Designing a minibinder for a cubilin CUB domain

How can a small helical protein hold on to a surface made of loops and strand edges? This site on a CUB domain of human cubilin mixes aromatic rings, exposed backbone and charges of both signs. A binder must cover the nonpolar parts while replacing the hydrogen bonds that polar groups would otherwise make with water.

Target sequence: CGSNFTGPSGYIISPNYPKQYDNNMNCTYVIEANPLSVVLLTFVSFHLEARSAVTGSCVNDGVHIIRGYSVMSTPFATVCGDEMPAPLTIAGPVLLNFYSNEQITDFGFKFSYRII

Starting binder, 88 residues: GRLLSEAEQREDYRAGKRFFKRLSDLLYSQEEYEALSEEERARYDRHYERIIRAAKRLMRRLREERASPARVARAAERFVEAAARLLQ

Modelled complex:
Amino acid sequence: CGSNFTGPSGYIISPNYPKQYDNNMNCTYVIEANPLSVVLLTFVSFHLEARSAVTGSCVNDGVHIIRGYSVMSTPFATVCGDEMPAPLTIAGPVLLNFYSNEQITDFGFKFSYRII
Amino acid sequence: GRLLSEAEQREDYRAGKRFFKRLSDLLYSQEEYEALSEEERARYDRHYERIIRAAKRLMRRLREERASPARVARAAERFVEAAARLLQ
């Protein structure tokens, strides 16, 4: 699952959106933009399994937000939970990696992006 | 929360799961959603977000008051009916 986006703006939705996403997902979404441009990422809807109560990290379900094209790069940010994240501005191409584990699912996400 | 036995905690989880499944059944499939116009999707998104958040608040409230399974089921049924009207 996942897709590449080349337009100046668009929407990115989780699998099955607006219904709940499935377990064991690993989806990659790429917003293609040159390194000199800026991507404004806003969250229209965001409902994922909460971060670990023990570590505070998104170990269950989450979205890694990565500057660049490689899922192996250190994320710029990682988001999860049920609170709407604040808008982000990110230079260059942006890769979003959505993952879910075998346990709790939720209603997922809809992101809006715009290259500014 | 802490006052519930382990068996009660499992039943609360299952009741919540049944509720959110019924709510999910009201929602458009992804295919149906993508077939909507941009204006229709924007309208749907607004109602959708309110409904999801309200549903989560309802379940949290019922859990905190240790509502019976029957009370949870009735509240869920009424909520789903109201949500269906808003999503039309």

All structures here are computed, and each binding outcome is a prediction from the modelled interface rather than a measurement. Mutations are always in the binder, and each variant is made from the best design so far.

1. Compare D25N/Y28M/E49S with the starting design: which is predicted to bind more tightly? Prediction: Neither; they look about equivalent. In binder helix 3, the short S49 gives up glutamate's hydrogen bonds to target S45 and H47. The binder's loop residue M28 gains packing on target P18, while its N25 stays at the fringe. Gains may offset losses, and the starting design stays.

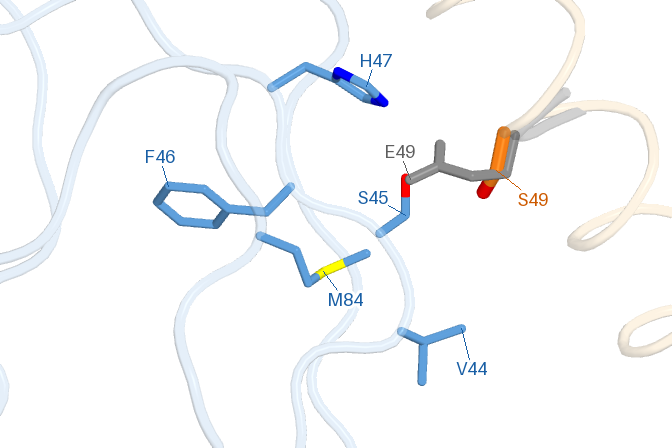
E49S near target V44, S45 and H47, with the old side chain in gray, the new one in orange and target residues in blue. Only one of the repeated predictions is pictured each time, with dashes for its possible hydrogen bonds; the text follows the consensus of the predictions, so the two can differ.

2. Would F20R/Y28L/E34L be expected to tighten or loosen the grip on the target? Prediction: Tighten it. In binder helix 1, R20 keeps phenylalanine's contact with target F107 and also reaches target Q20, plausibly because arginine has a long nonpolar stem and a polar tip. Binder L28 remains peripheral, and L34 lies against target I13 as glutamate did. Binder Q30 trades a hydrogen bond to the target backbone at N16 for bonds at S14 and Y17. No single mutation can claim the credit, and all three are carried forward.

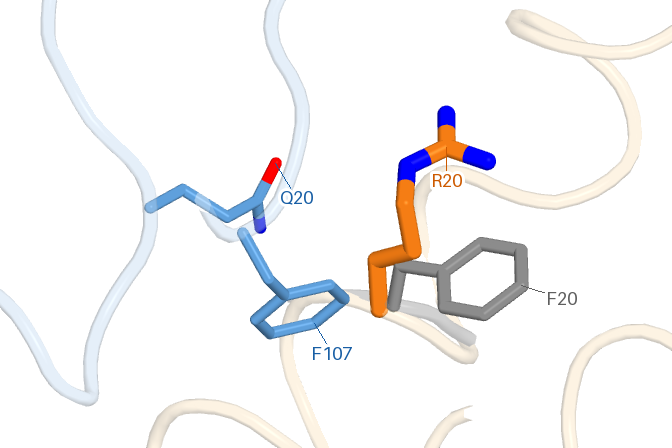
F20R beside target Q20 and F107.

3. In the computational model, does L27N/Q30L/I52R tighten or loosen the complex? Prediction: It loosens the complex greatly. In binder helix 2, leucine cannot make Q30's hydrogen bonds to the target backbone, and it hardly reaches the surface. Binder N27 loses leucine's packing on target K19 and F107, and binder Y48 loses its backbone bonds to target P18 and F107. New hydrogen bonds from binder N27 and R52 apparently cannot compensate, so the variant is dropped.

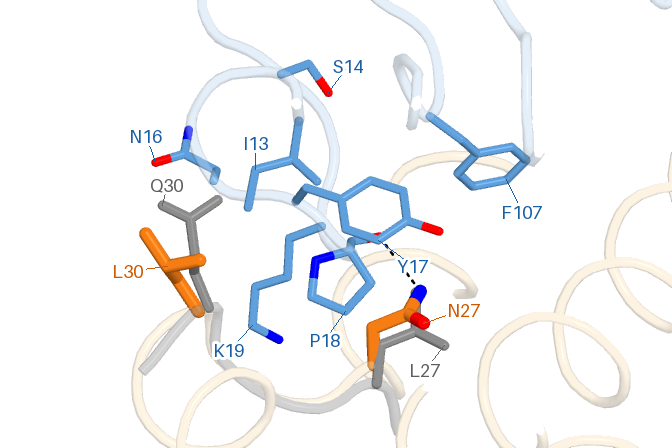
Q30L and L27N with target I13, S14, N16, Y17, P18, K19 and F107.

4. True or false: relative to the best design so far, R20F/S24D/L28Y is predicted to favor binding. Prediction: False; binding would be about the same. Binder F20 keeps target F107 but loses Q20, while binder D24 gains packing on target K19, Q20 and F107 and a hydrogen bond to the Q20 backbone. Binder Y28 remains marginal. The aspartate may make up for the lost arginine, but the variant is not kept.

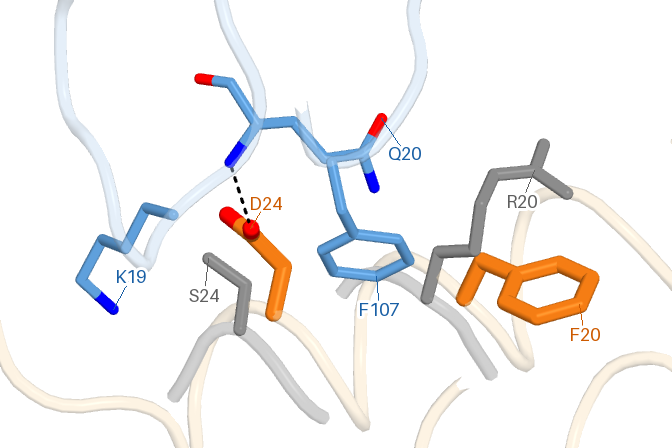
S24D and R20F near target K19, Q20 and F107.

5. Compare L34R/R41A/I52V with the best design so far: which is predicted to bind more tightly? Prediction: Neither; they look much alike. Binder R34 still rests on target I13, and the smaller V52 still meets target H47 and F107. Binder A41 removes a positive charge near target K110, which should ease repulsion, yet no net benefit appears. None of these mutations is retained.

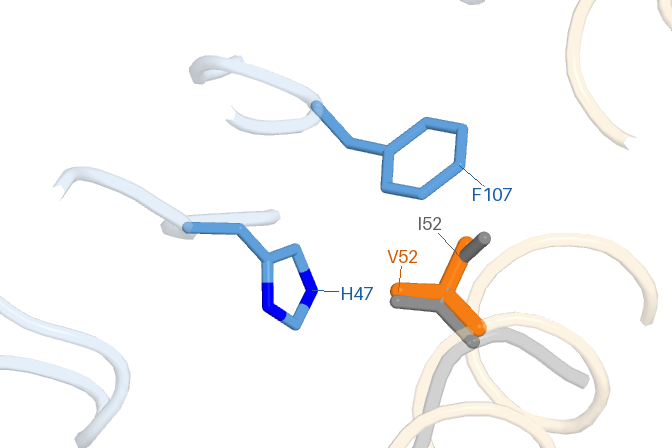
I52V beside target H47 and F107.

6. Would Q9I/L34F/D45N be expected to tighten or loosen the grip? Prediction: Loosen it. In binder helix 3, D45 forms a salt bridge with target K110, hydrogen-bonds to target Y17 and packs on target V44. Neutral N45 loses all three. Binder I9 stays peripheral and F34 keeps the contact with target I13, so the lost carboxylate is the likeliest cause, though it is not tested alone. The variant is set aside.

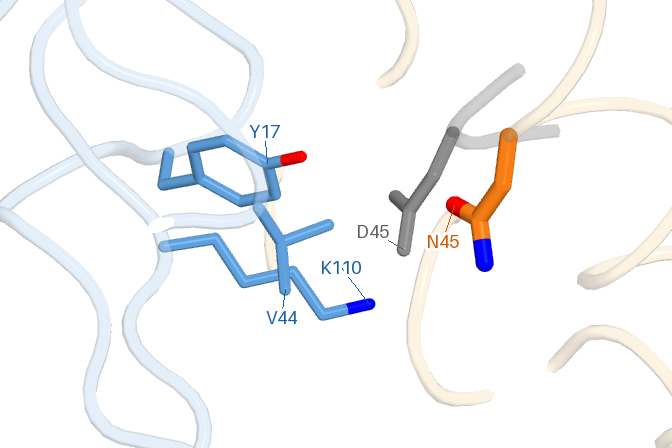
D45N with target Y17, V44 and K110.

7. In the computational model, does R10K/R20H/L28N tighten or loosen the complex? Prediction: It loosens the complex. Binder K10 loses arginine's hydrogen bond to target Q103. Binder H20 no longer packs on target F107 and only grazes Q20, while N28 stays at the edge. Helix 1 thus seems to lose support in two places, and the best design so far stands.

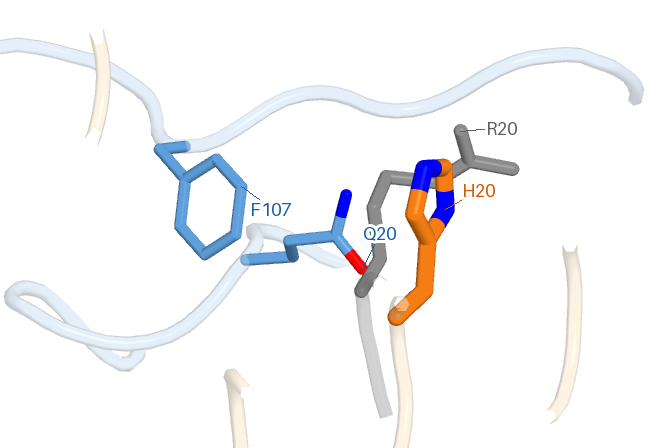
R20H near target Q20 and F107.

8. True or false: relative to the best design so far, Y48R is predicted to favor binding. Prediction: True. In binder helix 3, arginine preserves tyrosine's packing on target Y17 and P18 and its hydrogen bonds to the target backbone at P18 and F107. It also adds bonds to target Y17 and S45, probably because its guanidinium group can donate in several directions at once. Here the gain belongs to one mutation, which is carried forward.

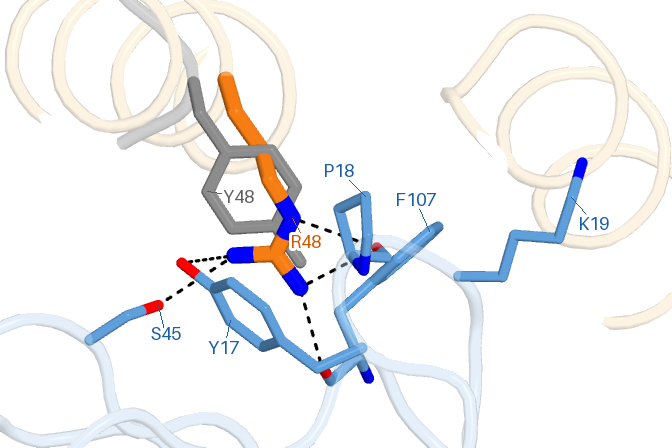
Y48R among target Y17, P18, K19, S45 and F107.

9. Compare K21W/L23R/R48G with the best design so far: which is predicted to bind more tightly? Prediction: The best design so far, by a wide margin. Glycine has no side chain, so every steady contact of binder R48 disappears. Binder W21 only brushes target F107, R23 holds no lasting contact, and the binder shifts on the target. Emptying position 48 probably does most of the harm, and glycine may also weaken the helix. The variant is discarded.

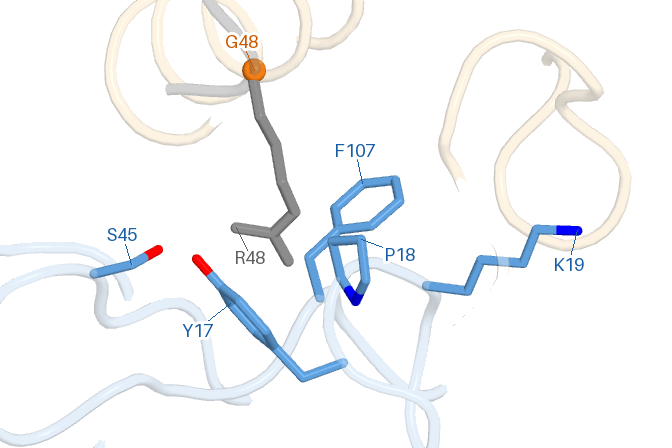
R48G with target Y17, P18, S45 and F107.

10. Would D25E/E49Q/R53H be expected to tighten or loosen the grip? Prediction: Neither, likely. Binder Q49 keeps the hydrogen bonds to target S45 and H47, which suggests that they need no negative charge. Binder H53 loses arginine's packing on target H47 and its bond to the target D82 backbone, with little apparent cost. Binder E25 remains at the rim, and the variant is not adopted.

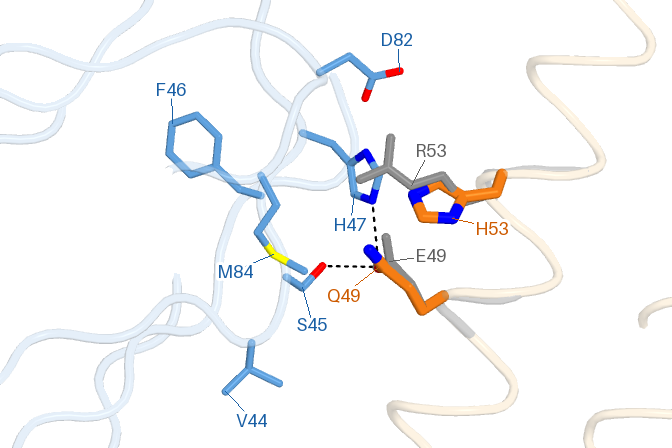
E49Q and R53H near target S45, H47 and D82.

11. In the computational model, does E6Q/D45N/R48D tighten or loosen the complex? Prediction: It loosens the complex greatly. Binder D48 forms a salt bridge with target K110 but abandons arginine's whole network around target Y17, P18, S45 and F107. Binder N45 loses its links to target Y17 and K110, and Q6 makes no steady contact. One relocated salt bridge seems a poor substitute for so much packing and hydrogen bonding. The variant is dropped.

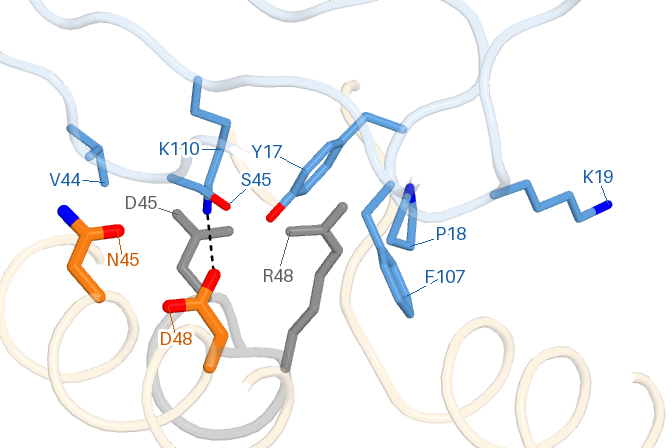
R48D and D45N with target Y17, P18, S45, F107 and K110.

12. True or false: relative to the best design so far, R20M/L28T/I52R is predicted to favor binding. Prediction: False; binding would be essentially unaffected. Binder M20 keeps the contact with target F107, and T28 packs on target P18. Binder R52 still lies against target H47 and F107 and adds salt bridges to target D82 and D106, but binder K56 loses its bridge to D106, so the two may compete. The variant is not kept, though it suggests that I52R alone does not explain variant 3.

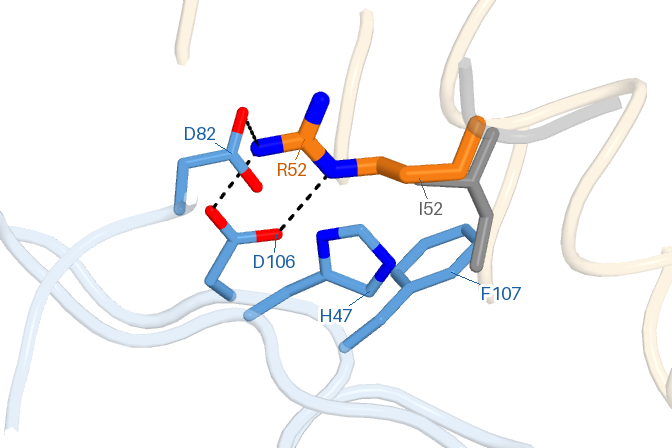
I52R with target H47, D82, D106 and F107.

13. Compare G16E with the best design so far: which is predicted to bind more tightly? Prediction: Neither; they look about equal. Position 16 in binder helix 1 makes no steady target contact with either residue. Glutamate generally suits a helix better than glycine, but no advantage shows here, and glycine stays.

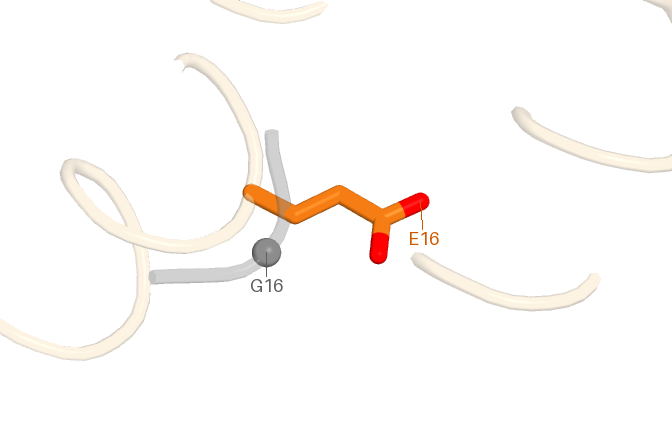
G16E, with no target residue close enough to be drawn.

14. Would K21Q be expected to tighten or loosen the grip? Prediction: Probably neither. Lysine and glutamine at this helix 1 position both just skim target Q20, so the charge seems to matter little. The binder keeps its lysine.

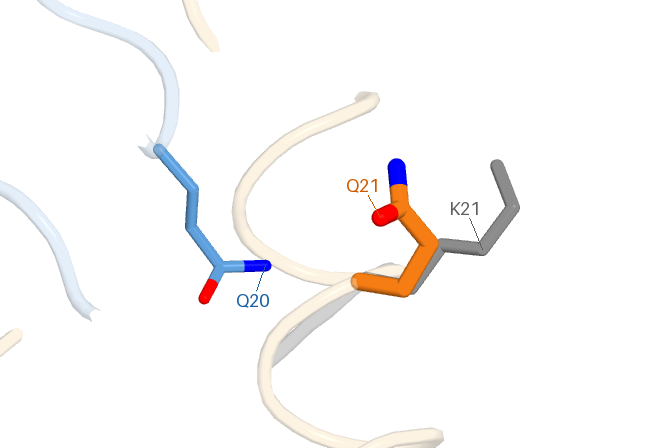
K21Q near target Q20.

15. In the computational model, does L3A/D12F/K17I tighten or loosen the complex? Prediction: It tightens the complex. None of these positions, in the binder's opening loop and helix 1, makes steady contact with the target before or after. Elsewhere, binder R20 gains a hydrogen bond to the target T105 backbone and binder R10 loses one to target Q103. Both changes also occur in variants with no predicted gain, so the contacts do not explain this result. All three mutations are carried forward.

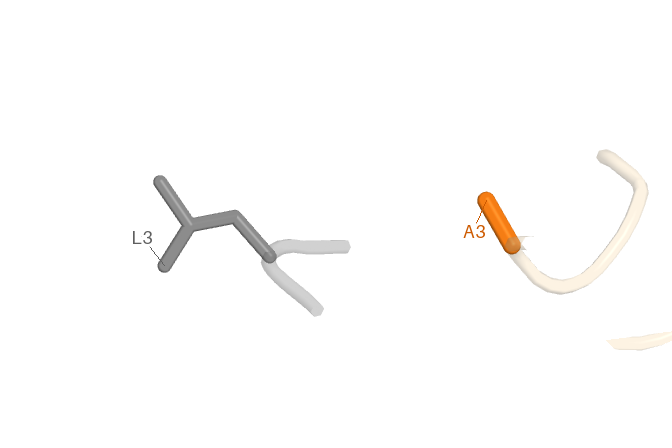
L3A, with the old binder laid onto the new pose and no target residue close enough to be drawn.

16. True or false: relative to the best design so far, S29K/Y33F/R48Y is predicted to favor binding. Prediction: False; it would disfavor binding. Binder Y48 keeps the packing and backbone bonds but loses arginine's hydrogen bonds to target Y17 and S45, mirroring variant 8. In helix 2, F33 lacks the hydroxyl that bonded to target K110. New packing of binder K29 on target K19 apparently cannot repay these losses, and the variant is set aside.

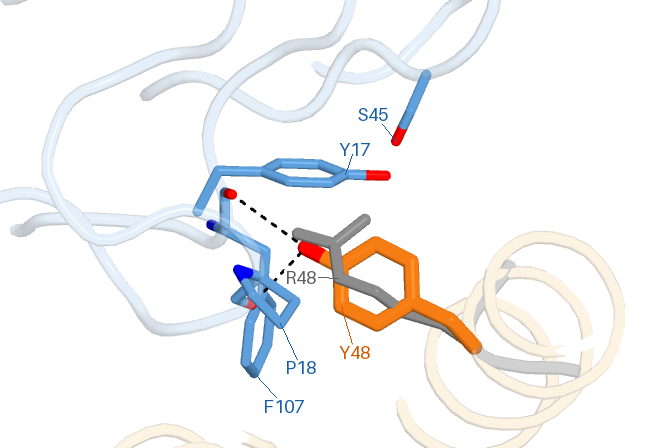
R48Y with target Y17, P18, S45 and F107.

The best design overall is variant 15, which carries L3A/D12F/K17I/F20R/Y28L/E34L/Y48R. It is predicted to bind far better than the start, and its interface is modelled with confidence.

Final sequence: GRALSEAEQREFYRAGIRFRKRLSDLLLSQEEYLALSEEERARYDRHRERIIRAAKRLMRRLREERASPARVARAAERFVEAAARLLQ

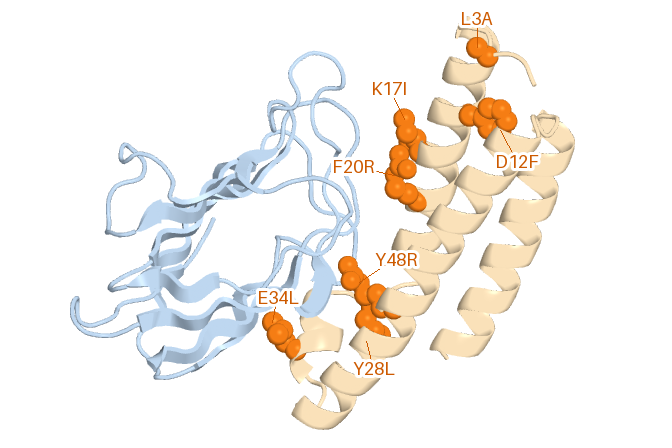
The whole final complex, with the target in pale blue, the binder in pale orange and side chains that differ from the start as orange spheres.

What does this target want from a binder? The predictions favor covering target Y17, P18 and F107 while hydrogen-bonding to the backbone and polar groups around them. The clearest preference is for arginine at binder position 48, which does both. Evidence from combined mutations also favors aspartate at binder 45 and tyrosine at 33 facing target K110, glutamine at 30 against the target backbone, and leucine at 27 on target P18, K19 and F107.

Binder position 20 appears to need a side chain that packs on target F107, as arginine, phenylalanine and methionine do. Position 52 accepts isoleucine, valine or, in one setting, arginine against target H47 and F107, while binder K56 pairs with target D82 and D106. Binder positions 25, 28, 34 and 49 look tolerant.

The predictions argue against glycine or aspartate at binder 48, neutralizing D45, histidine at 20, and swapping the polar and nonpolar roles of 27 and 30, although each was tried only alongside other mutations. New salt bridges bring no predicted gain in the variants where they displace existing contacts.